# Two Helices on an Adenine Methyltransferase: A Design Run, Round by Round

The target is an adenine methyltransferase; the chain shown may be only one domain of it.

Target sequence: MSNDLWATPPEVFNALDKEFCFGFDVCAEHETAKCPDYWTIEDDALSKYWPEDALSHIPGAGLIEMGALWVNPPYSNIKPWVEKAIEAQLNGRMTVMLVMCDPSVKWFSLAQKYASEIRFITDGRLAFIKNGVPQKGNNKGSVIFVFDPHRVSAGHVSFVTREALMTKGQINKLEVAA

Starting binder, a 71-residue minibinder: NDDEEERELERQIRRKMRKLRELIKRHKSSPDNDPESRRRFNRQAYKLVRQIIQLRKKLWRLRLERKKREQ

A model of the two together, with the target as the first chain:
């Protein structure tokens, strides 16, 4: 329970997946993983070198780098995850990170300095999933950082409403489990 | 049935990986500074990568559903 390893709503992941095409989930639990290839707390993502270690198992090809990295870190200690995402970006691997919208703290300033895009989720708060049950909103809003290796520090600011994001990512019952 | 759907998804992934490898090989063997050719390659490669990733996820979800039903 500690440190908010709550699952991203499937609709949020799916909406972003349509845009960025995620091949690896760096901070998951087995029950809530968003990608077939993922790390859990036991893997210790912060000890890995993401550009070389976050590989996807592809039938007919083995272990290869494919797709962007999905990052929904524990909110109790976000800074090291931002540092790893920047490391990956500077070494050629795109990451997309969903975190709380808290612009006055140091990790936000660090992410802002390198981010290609900062996308604010507006007009409502996300309901993260705990034990399979959507929770009513959190204390803070959410923001998406895009760390694109081809647009280091581009700093584009964009906005998407909660409703638009949820609607774009709506999925059927067979796809919900992750 | 699930076994046939699973095998078909694996066949599609393998087919698209082969197409992607062939596309990359042709691009590497072309002494090409033409921006239009590079943009065309990027579009085609990205489309295949997206298709492979989405098929991989569909196969994964099918396997998870099958596992749940066996319990």
């Amino acid at each position: 329970m500690s440190n908010d390893l709550w699952a991203t709503p499937p609709e949020v992941f799916n909406a972003l997946d349509k845009e960025f095409c995620f091949g690896f989930d760096v901070c998951a639990e087995h029950e809530t993983a968003k990608c077939p290839d993922y790390w859990t707390i036991e893997d210790d993502a912060l000890s890995k070198y993401w550009p070389e270690d976050a590989l996807s198992h592809i039938p007919g090809a083995g272990l290869i780098e494919m797709g962007a990295l999905w990052v929904n870190p524990p909110y109790s200690n976000i800074k090291p995850w931002v540092e790893k995402a920047i490391e990956a970006q500077l070494n050629g691997r795109m990451t997309v990170m969903l975190v709380m919208c808290d612009p006055s703290v140091k990790w936000f300033s660090l992410a802002q300095k390198y981010a290609s895009e900062i996308r604010f989720i507006t007009d409502g708060r996300l309901a993260f999933i705990k034990n399979g049950v959507p929770q009513k909103g959190n204390n803070k809003g959410s923001v998406i950082f895009v760390f694109d290796p081809h647009r280091v520090s581009a700093g584009h600011v964009s906005f998407v409403t909660r409703e638009a994001l949820m609607t774009k990512g709506q999925i059927n019952k067979l796809e919900v489990a992750a | 049935n699930d076994d046939e759907e699973e095998r078909e998804l694996e066949r599609q992934i393998r087919r698209k990986m082969r197409k992607l490898r062939e596309l990359i090989k042709r691009h590497k063997s072309s002494p090409d500074n033409d921006p239009e050719s590079r943009r065309r390659f990027n579009r085609q490669a990205y489309k295949l990568v997206r298709q492979i990733i989405q098929l991989r996820k569909k196969l994964w979800r099918l396997r998870l559903e099958r596992k749940k039903r066996e319990q």

All the structures and binding effects described here are model predictions, not experimental findings.

## The middle of helix 2, facing Asp17 to Cys21

Round 1 made two edits to the starting design, V49L and R50S. With both in place, the binder was predicted to bind the target far worse, so the starting design stayed the working design. Both positions sit on the binder's second helix. Val49 had rested against the target's Met66, and Leu49 still did. Arg50 had hydrogen-bonded to the backbone of the target's Lys18 and lain against Cys21; Ser50 only grazed Cys21, and the whole binder moved in the model. Serine is short and uncharged, so losing arginine's reach probably hurt, though the round didn't test R50S alone.

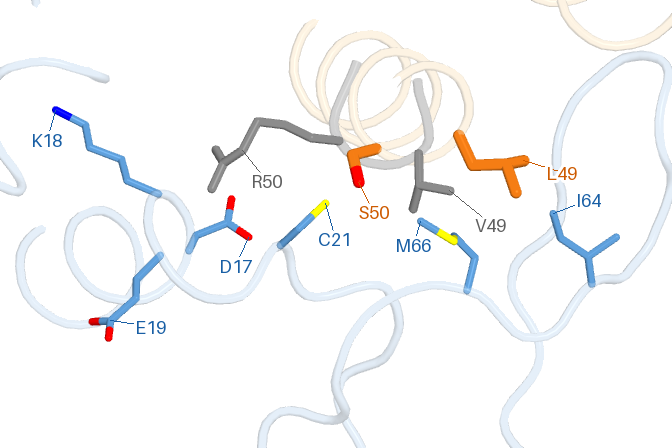
Close-up of V49L and R50S, with the old side chains in gray, the new ones in orange and target residues including Asp17, Lys18, Cys21 and Met66 in blue. Throughout, dashed lines are the polar contacts of just the one model drawn; the description keeps to bonds found in a majority of the models.

Round 2 went back to the working design and brought in K57E and K68G. Compared with that design, the pair was predicted to reduce affinity for the target sharply, and it was not carried forward. Lys57, one face further along helix 2, had made a salt bridge with the target's Asp17, hydrogen-bonded to the backbone of Phe22 and rested on Pro36. Lys68, near the end of the chain, had no lasting contact to lose. With the edits in, the model could not settle on a way for the two chains to fit. A likely reason is charge: glutamate puts a negative group where a positive one had faced Asp17.

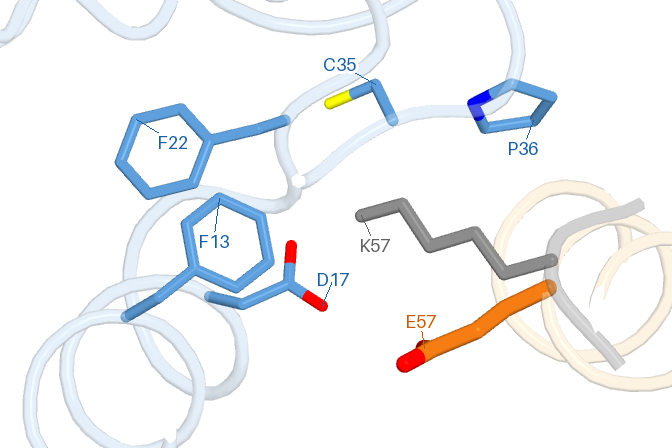
Close-up of K57E, laid onto the earlier design's pose, with the target's Phe13, Asp17, Phe22, Cys35 and Pro36.

## The far end of helix 2, over the Ala33 to Tyr38 loop

Round 3 combined E6R and W60F. The model's call: worse, though not drastically so, and the working design was unchanged. Glu6, early in helix 1, touched nothing steadily on the target, and neither did Arg6. Trp60, toward the end of helix 2, had covered the target's Ala33, Lys34, Cys35 and Pro36. Phe60 kept three of those, swapping Lys34 for Tyr38. Elsewhere, Lys57 picked up Phe13, while the binder's Ile13, Met17 and Ile52 lost contacts with Pro59, Ala61 and Ile58 in turn. Those losses on the other side of the interface may account for the drop, but which edit caused them is unclear.

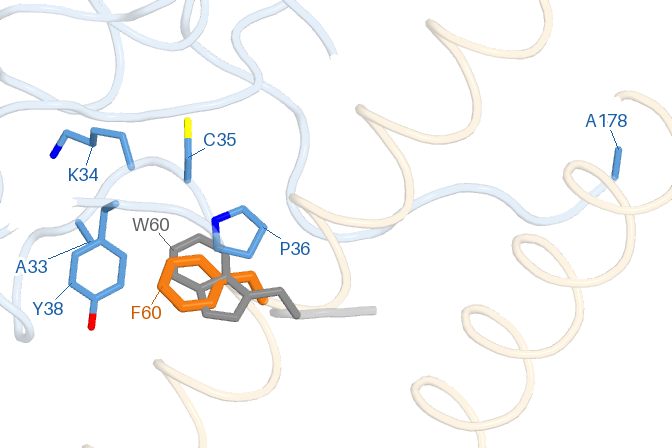
Close-up of W60F, with target residues including Ala33, Lys34, Cys35, Pro36 and Tyr38.

Round 4 paired Q54K with W60V. Prediction: a far worse binder, and the working design stood. Gln54, mid-helix 2, had hydrogen-bonded to the target's Asp17, and Trp60 had its broad contact with the loop from Ala33 to Pro36. Neither replacement could be placed with any confidence, so there are no new contacts to compare. Valine is much smaller than tryptophan and has no aromatic ring, so it probably left much of that loop uncovered. Q54K might have contributed too.

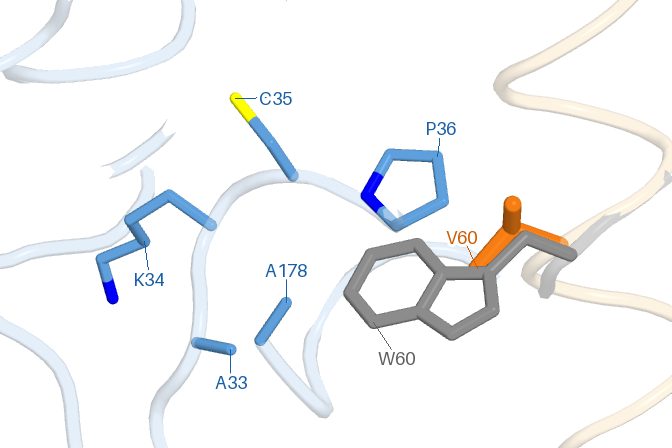
Close-up of W60V, laid onto the earlier design's pose, with target residues including Ala33, Lys34, Cys35 and Pro36.

Round 5 made I53V and K57V together. The modelled result was a binder that held the target far worse, and the edits were dropped. Ile53, on helix 2, had sat against the target's Cys21 and Met66. Lys57 had its salt bridge with Asp17, its hydrogen bond to the backbone of Phe22 and its contact with Pro36. Again the model found no arrangement it trusted. I53V trims only a little bulk, whereas K57V removes a charge that had an opposite charge to meet. That makes K57V the likelier culprit, but the two were never separated.

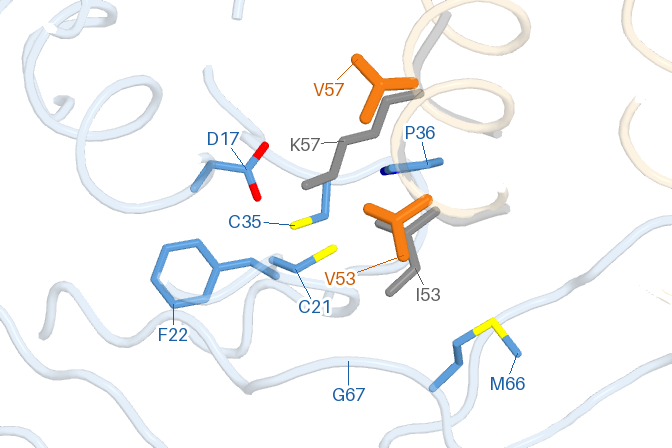
Close-up of I53V and K57V, laid onto the earlier design's pose, with target residues including Asp17, Cys21, Phe22, Pro36 and Met66.

## Across both helices, at Ile58 to Met66

Round 6 introduced M17Q on helix 1 and V49K on helix 2. Compared with the working design, the pair was predicted to enhance affinity for the target, and the edited binder became the new working design. Met17 had rested on the target's Ile58, Ala61 and Ile64; Gln17 lay against Ile58 and Pro59. Val49 had touched only Met66; Lys49 kept that contact and added a hydrogen bond to the backbone of Glu65. Arg21 of the binder also came into play, hydrogen-bonding to the backbone of Pro59 and resting on Gly60 and Ala61. Some contacts went the other way: Ile13 let go of Pro59, Ile52 of Ile58, and Arg56 of the backbone of His57. On balance, longer polar side chains seem to suit this stretch, where backbone is open to hydrogen bonding. The credit belongs to the pair.

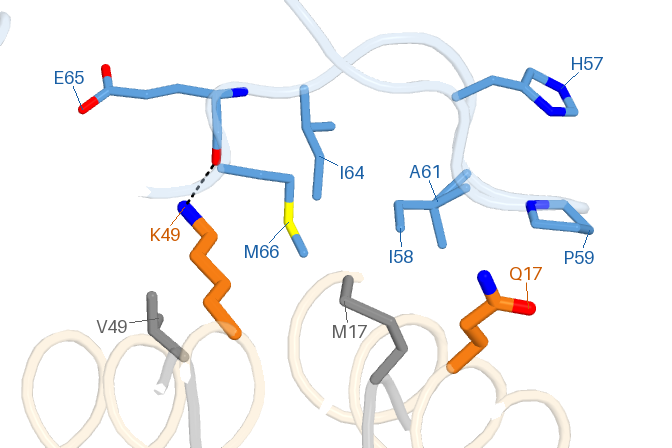
Close-up of M17Q and V49K, with target residues including Ile58, Pro59, Ala61, Ile64, Glu65 and Met66.

Round 7 built on that new working design with L20V and W60A. The model's call: far worse, and nothing was carried forward. Leu20, on helix 1, had rested on the target's Ile64; Val20 touched Ile58 and Ala61 instead. Trp60, which in this working design met only Pro36, gave way to an alanine with no lasting contact, and the binder took up a different pose. Alanine is probably too small to reach the loop, though L20V may have played its part.

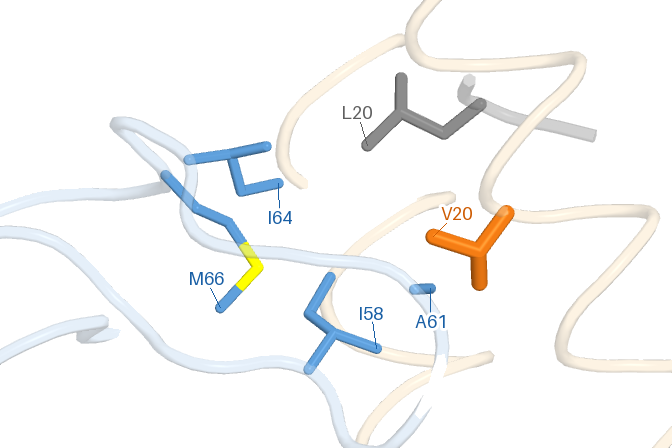
Close-up of L20V, with the target's Ile58, Ala61, Ile64 and Met66.

## The charged and greasy faces of helix 2

Round 8 tried R50I with R56T. Prediction: a far worse binder, and the working design held its place. Ile50 still lay against the target's Cys21 but lost the hydrogen bond to the backbone of Lys18. Arg56, further along helix 2, had made a salt bridge with Asp37 and rested on Pro36; Thr56 merely brushed Ile58 and Pro59. The binder also shifted, and Arg21 gave up its contacts with Pro59 and Gly60. Two positive charges went at once, and the loss of Arg56's partner Asp37 is a plausible part of the damage.

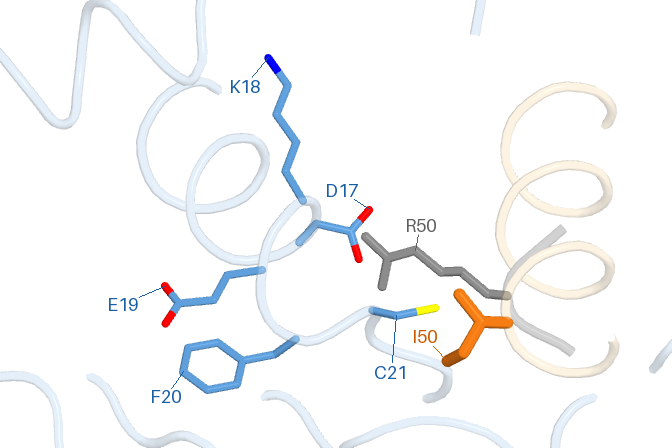
Close-up of R50I, with target residues including Asp17, Lys18 and Cys21.

Round 9 swapped in two methionines, I24M and I53M. With them, the binder was predicted to bind the target no differently, and the working design was kept. Ile24, on helix 1, had only brushed the target's Ile64; Met24 rested on it properly. Met53 kept Ile53's contacts with Cys21, Gly23 and Met66 and added Gly67. Lys57 also gained Phe13, and Trp60 a hydrogen bond to the backbone of Ala33. The extra contacts brought no predicted gain, and nothing in them says why. Both edits exchange one greasy side chain for another, which may be why little was lost.

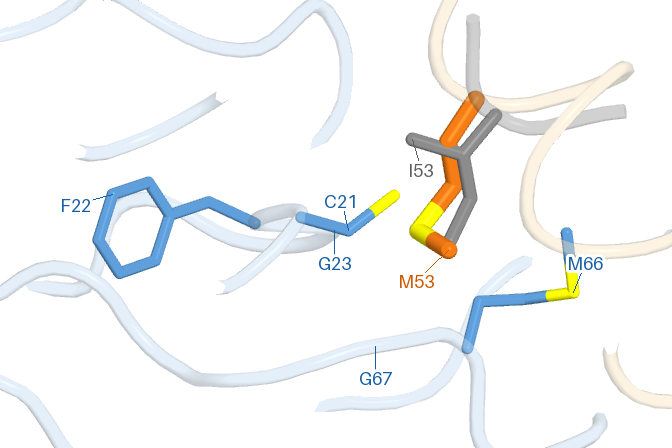
Close-up of I53M, with target residues including Cys21, Gly23, Met66 and Gly67.

Round 10 made R21K and Q54R. Compared with the working design, the pair was predicted to preserve affinity for the target, and it was not adopted. Lys21 still lay on the target's Gly60 but lost Ala61 and the hydrogen bond to the backbone of Pro59. Gln54 had rested on Cys21; Arg54 did too, and took over the hydrogen bond to the backbone of Lys18 that Arg50 had been making. One arginine standing in for another probably helped keep things level.

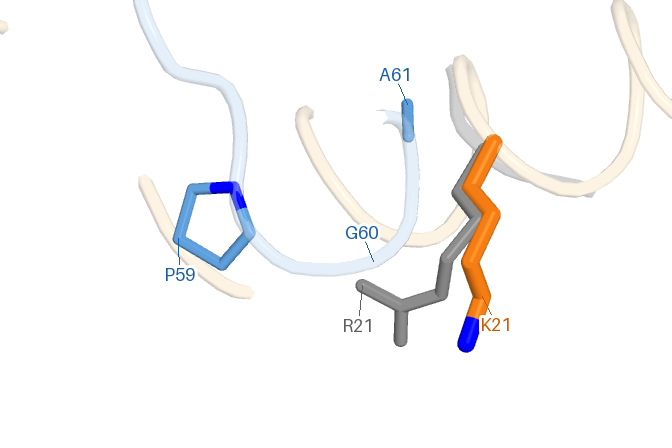
Close-up of R21K, with the target's Pro59, Gly60 and Ala61.

Round 11 returned to Q54R, this time with K58D. The model's call: no difference, so the working design stayed put. Here Arg54 only skimmed the target's Asp17, Lys18 and Cys21, and Arg50 again lost its hydrogen bond to Lys18's backbone, with nothing clearly replacing it. Position 58 had no steady partner before or after. So that one hydrogen bond may matter less than the side chain that makes it.

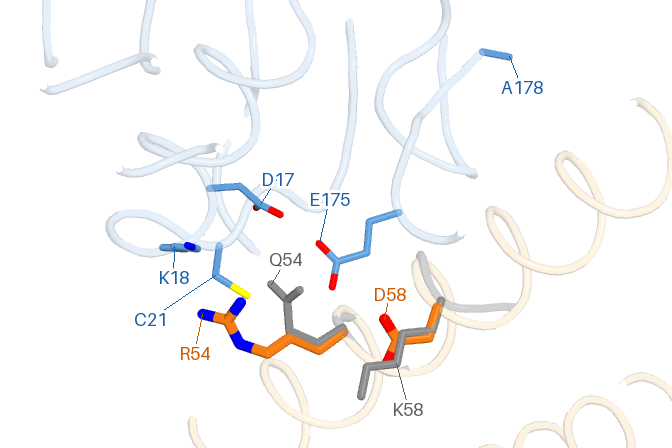
Close-up of Q54R and K58D, with target residues including Asp17, Lys18 and Cys21.

Round 12 combined R50Y and K57R. Prediction: a far worse binder, and the edits were set aside. Tyr50 stayed against the target's Cys21 without the hydrogen bond to the backbone of Lys18. Arg57 kept the salt bridge with Asp17 and the hydrogen bond to Phe22's backbone, but traded Pro36 for Phe13, while Arg56 also came off Pro36. With so much retained at position 57, the contacts don't fully explain so large a fall. Tyrosine's lack of positive charge is one possibility.

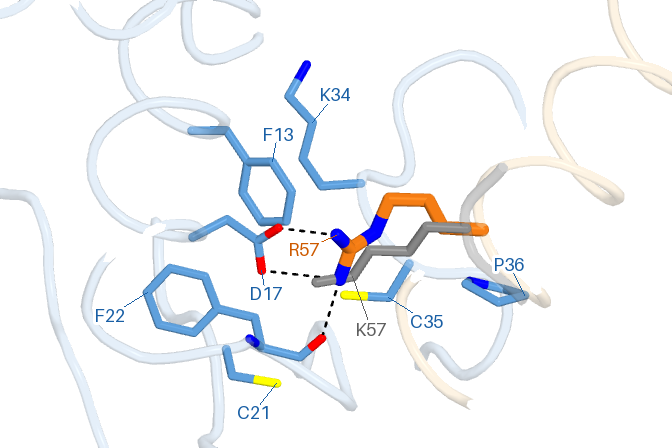
Close-up of K57R, with target residues including Phe13, Asp17, Phe22, Cys35 and Pro36.

Round 13 made two arginines into glutamates, R21E and R56E. In the model, the binder then bound the target far worse, and the working design remained. Glu21 kept Gly60 but lost Ala61 and the hydrogen bond to Pro59's backbone. Glu56 lost the salt bridge with the target's Asp37 and moved to Pro59, and the binder shifted as a whole. Lys49 lost its hydrogen bond to the backbone of Glu65 as well. Putting a negative charge near Asp37 was probably costly, but R21E came with it.

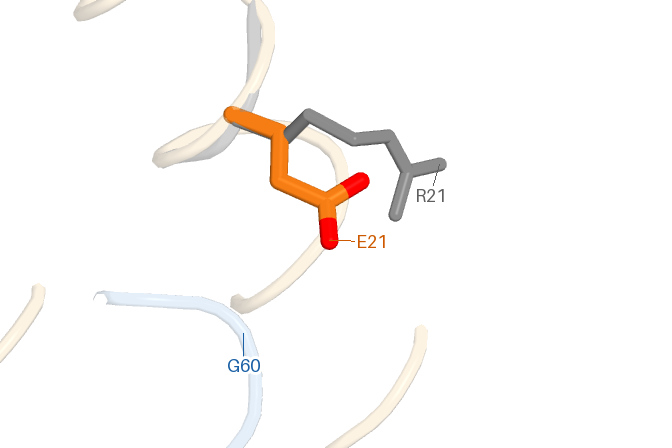
Close-up of R21E, with the old binder laid onto the new pose and the target's Gly60.

## The inter-helix loop and the aromatic position

Round 14 made D34G and W60F. Compared with the working design, the pair was predicted to enhance affinity for the target, and it gave a new working design. Residue 34, in the loop joining the binder's helices, had no steady contact before or after. Trp60 had been resting on the target's Pro36 alone; Phe60 reached Ala33, Cys35, Pro36 and Tyr38, and Lys57 added Phe13. A smaller aromatic ring may fit this loop better in the new setting. Yet W60F made the same four contacts in round 3, beside E6R on the starting design, and that binder was predicted to be worse. Background or partner edit must matter, and D34G's share is unknown.

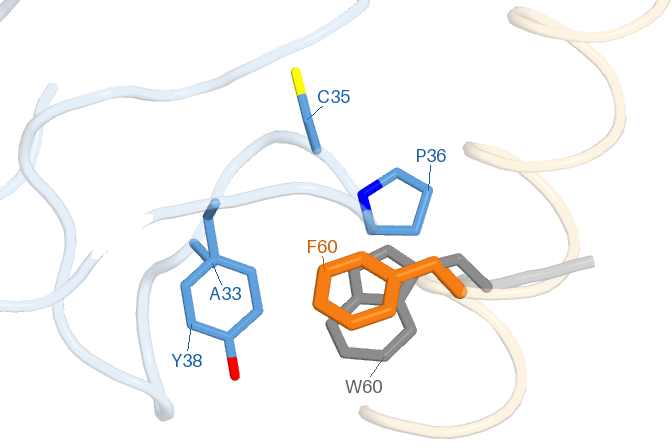
Close-up of W60F, with the target's Ala33, Cys35, Pro36 and Tyr38.

Round 15 started from that new working design and made I53T and L64R. The model's call: far worse, and neither edit was kept. Ile53 had rested on the target's Cys21, Gly23 and Met66, while Leu64, further down helix 2, had just brushed His30. The model then lost any clear idea of how the binder sat. Threonine is smaller and more polar than isoleucine, so it probably suits this greasy patch poorly, with L64R as a possible accomplice.

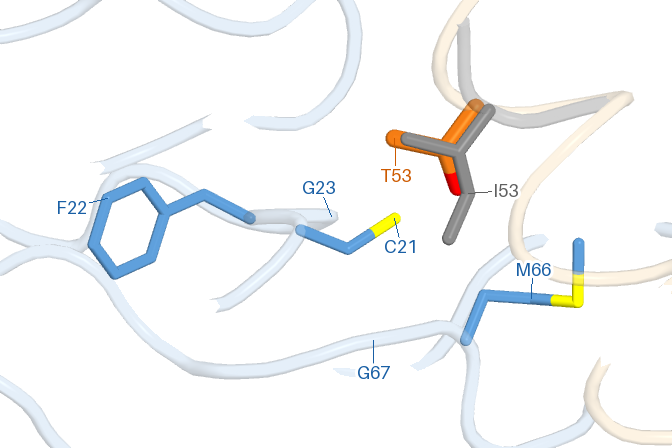
Close-up of I53T, laid onto the earlier design's pose, with target residues including Cys21, Gly23, Met66 and Gly67.

Round 16 paired R56L with F60V. Prediction: a far worse binder, and the working design was left as it was. Arg56 had its salt bridge with the target's Asp37 and its contact with Pro36; Phe60 had Ala33, Cys35, Pro36 and Tyr38. No trustworthy placement came back for either replacement. One edit removed a charge and the other an aromatic ring, both facing the same loop, and either loss could plausibly have hurt.

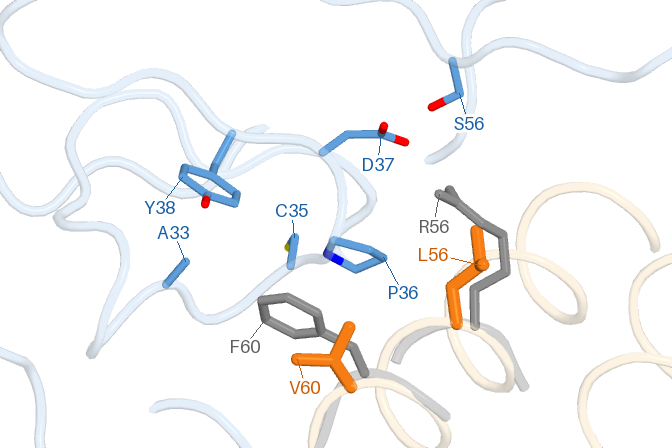
Close-up of R56L and F60V, laid onto the earlier design's pose, with target residues including Ala33, Cys35, Pro36, Asp37 and Tyr38.

The best design overall was therefore the one from round 14, carrying M17Q, V49K, D34G and W60F. It was predicted to bind far better than the starting design.

Final binder sequence: NDDEEERELERQIRRKQRKLRELIKRHKSSPDNGPESRRRFNRQAYKLKRQIIQLRKKLFRLRLERKKREQ

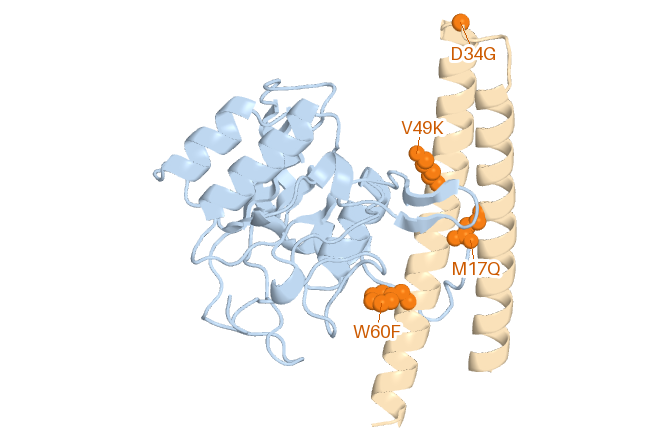
The whole final complex, with the target in pale blue, the binder in pale orange and the side chains that differ from the start as orange spheres.

## What this target wants from a binder

The predictions favor a second helix that carries most of the interface. At position 60 they favor an aromatic side chain over the Ala33 to Tyr38 loop: valine and alanine always came with large predicted losses, while phenylalanine did well or poorly depending on its company. At 57 they favor lysine, facing Asp17; glutamate and valine fared badly, and arginine did too, though beside R50Y. At 56 they favor arginine, opposite Asp37; threonine, glutamate and leucine all came with large losses.

Position 50 also looks best as arginine, since serine, isoleucine and tyrosine all sat in much weaker predicted binders. Position 53 wants a greasy side chain against Cys21 and Met66: methionine was tolerated, threonine was not, and valine's poor showing came alongside K57V. Position 54 is more forgiving, taking glutamine or arginine.

Around Pro59 to Met66, the predictions favor Gln17 and Lys49 as a pair, with a positive side chain at 21. What to avoid is negative charge facing Asp17 or Asp37, and small side chains at 60. Since every round changed two positions at once, each of these lessons is a strong hint at most, not an isolated effect.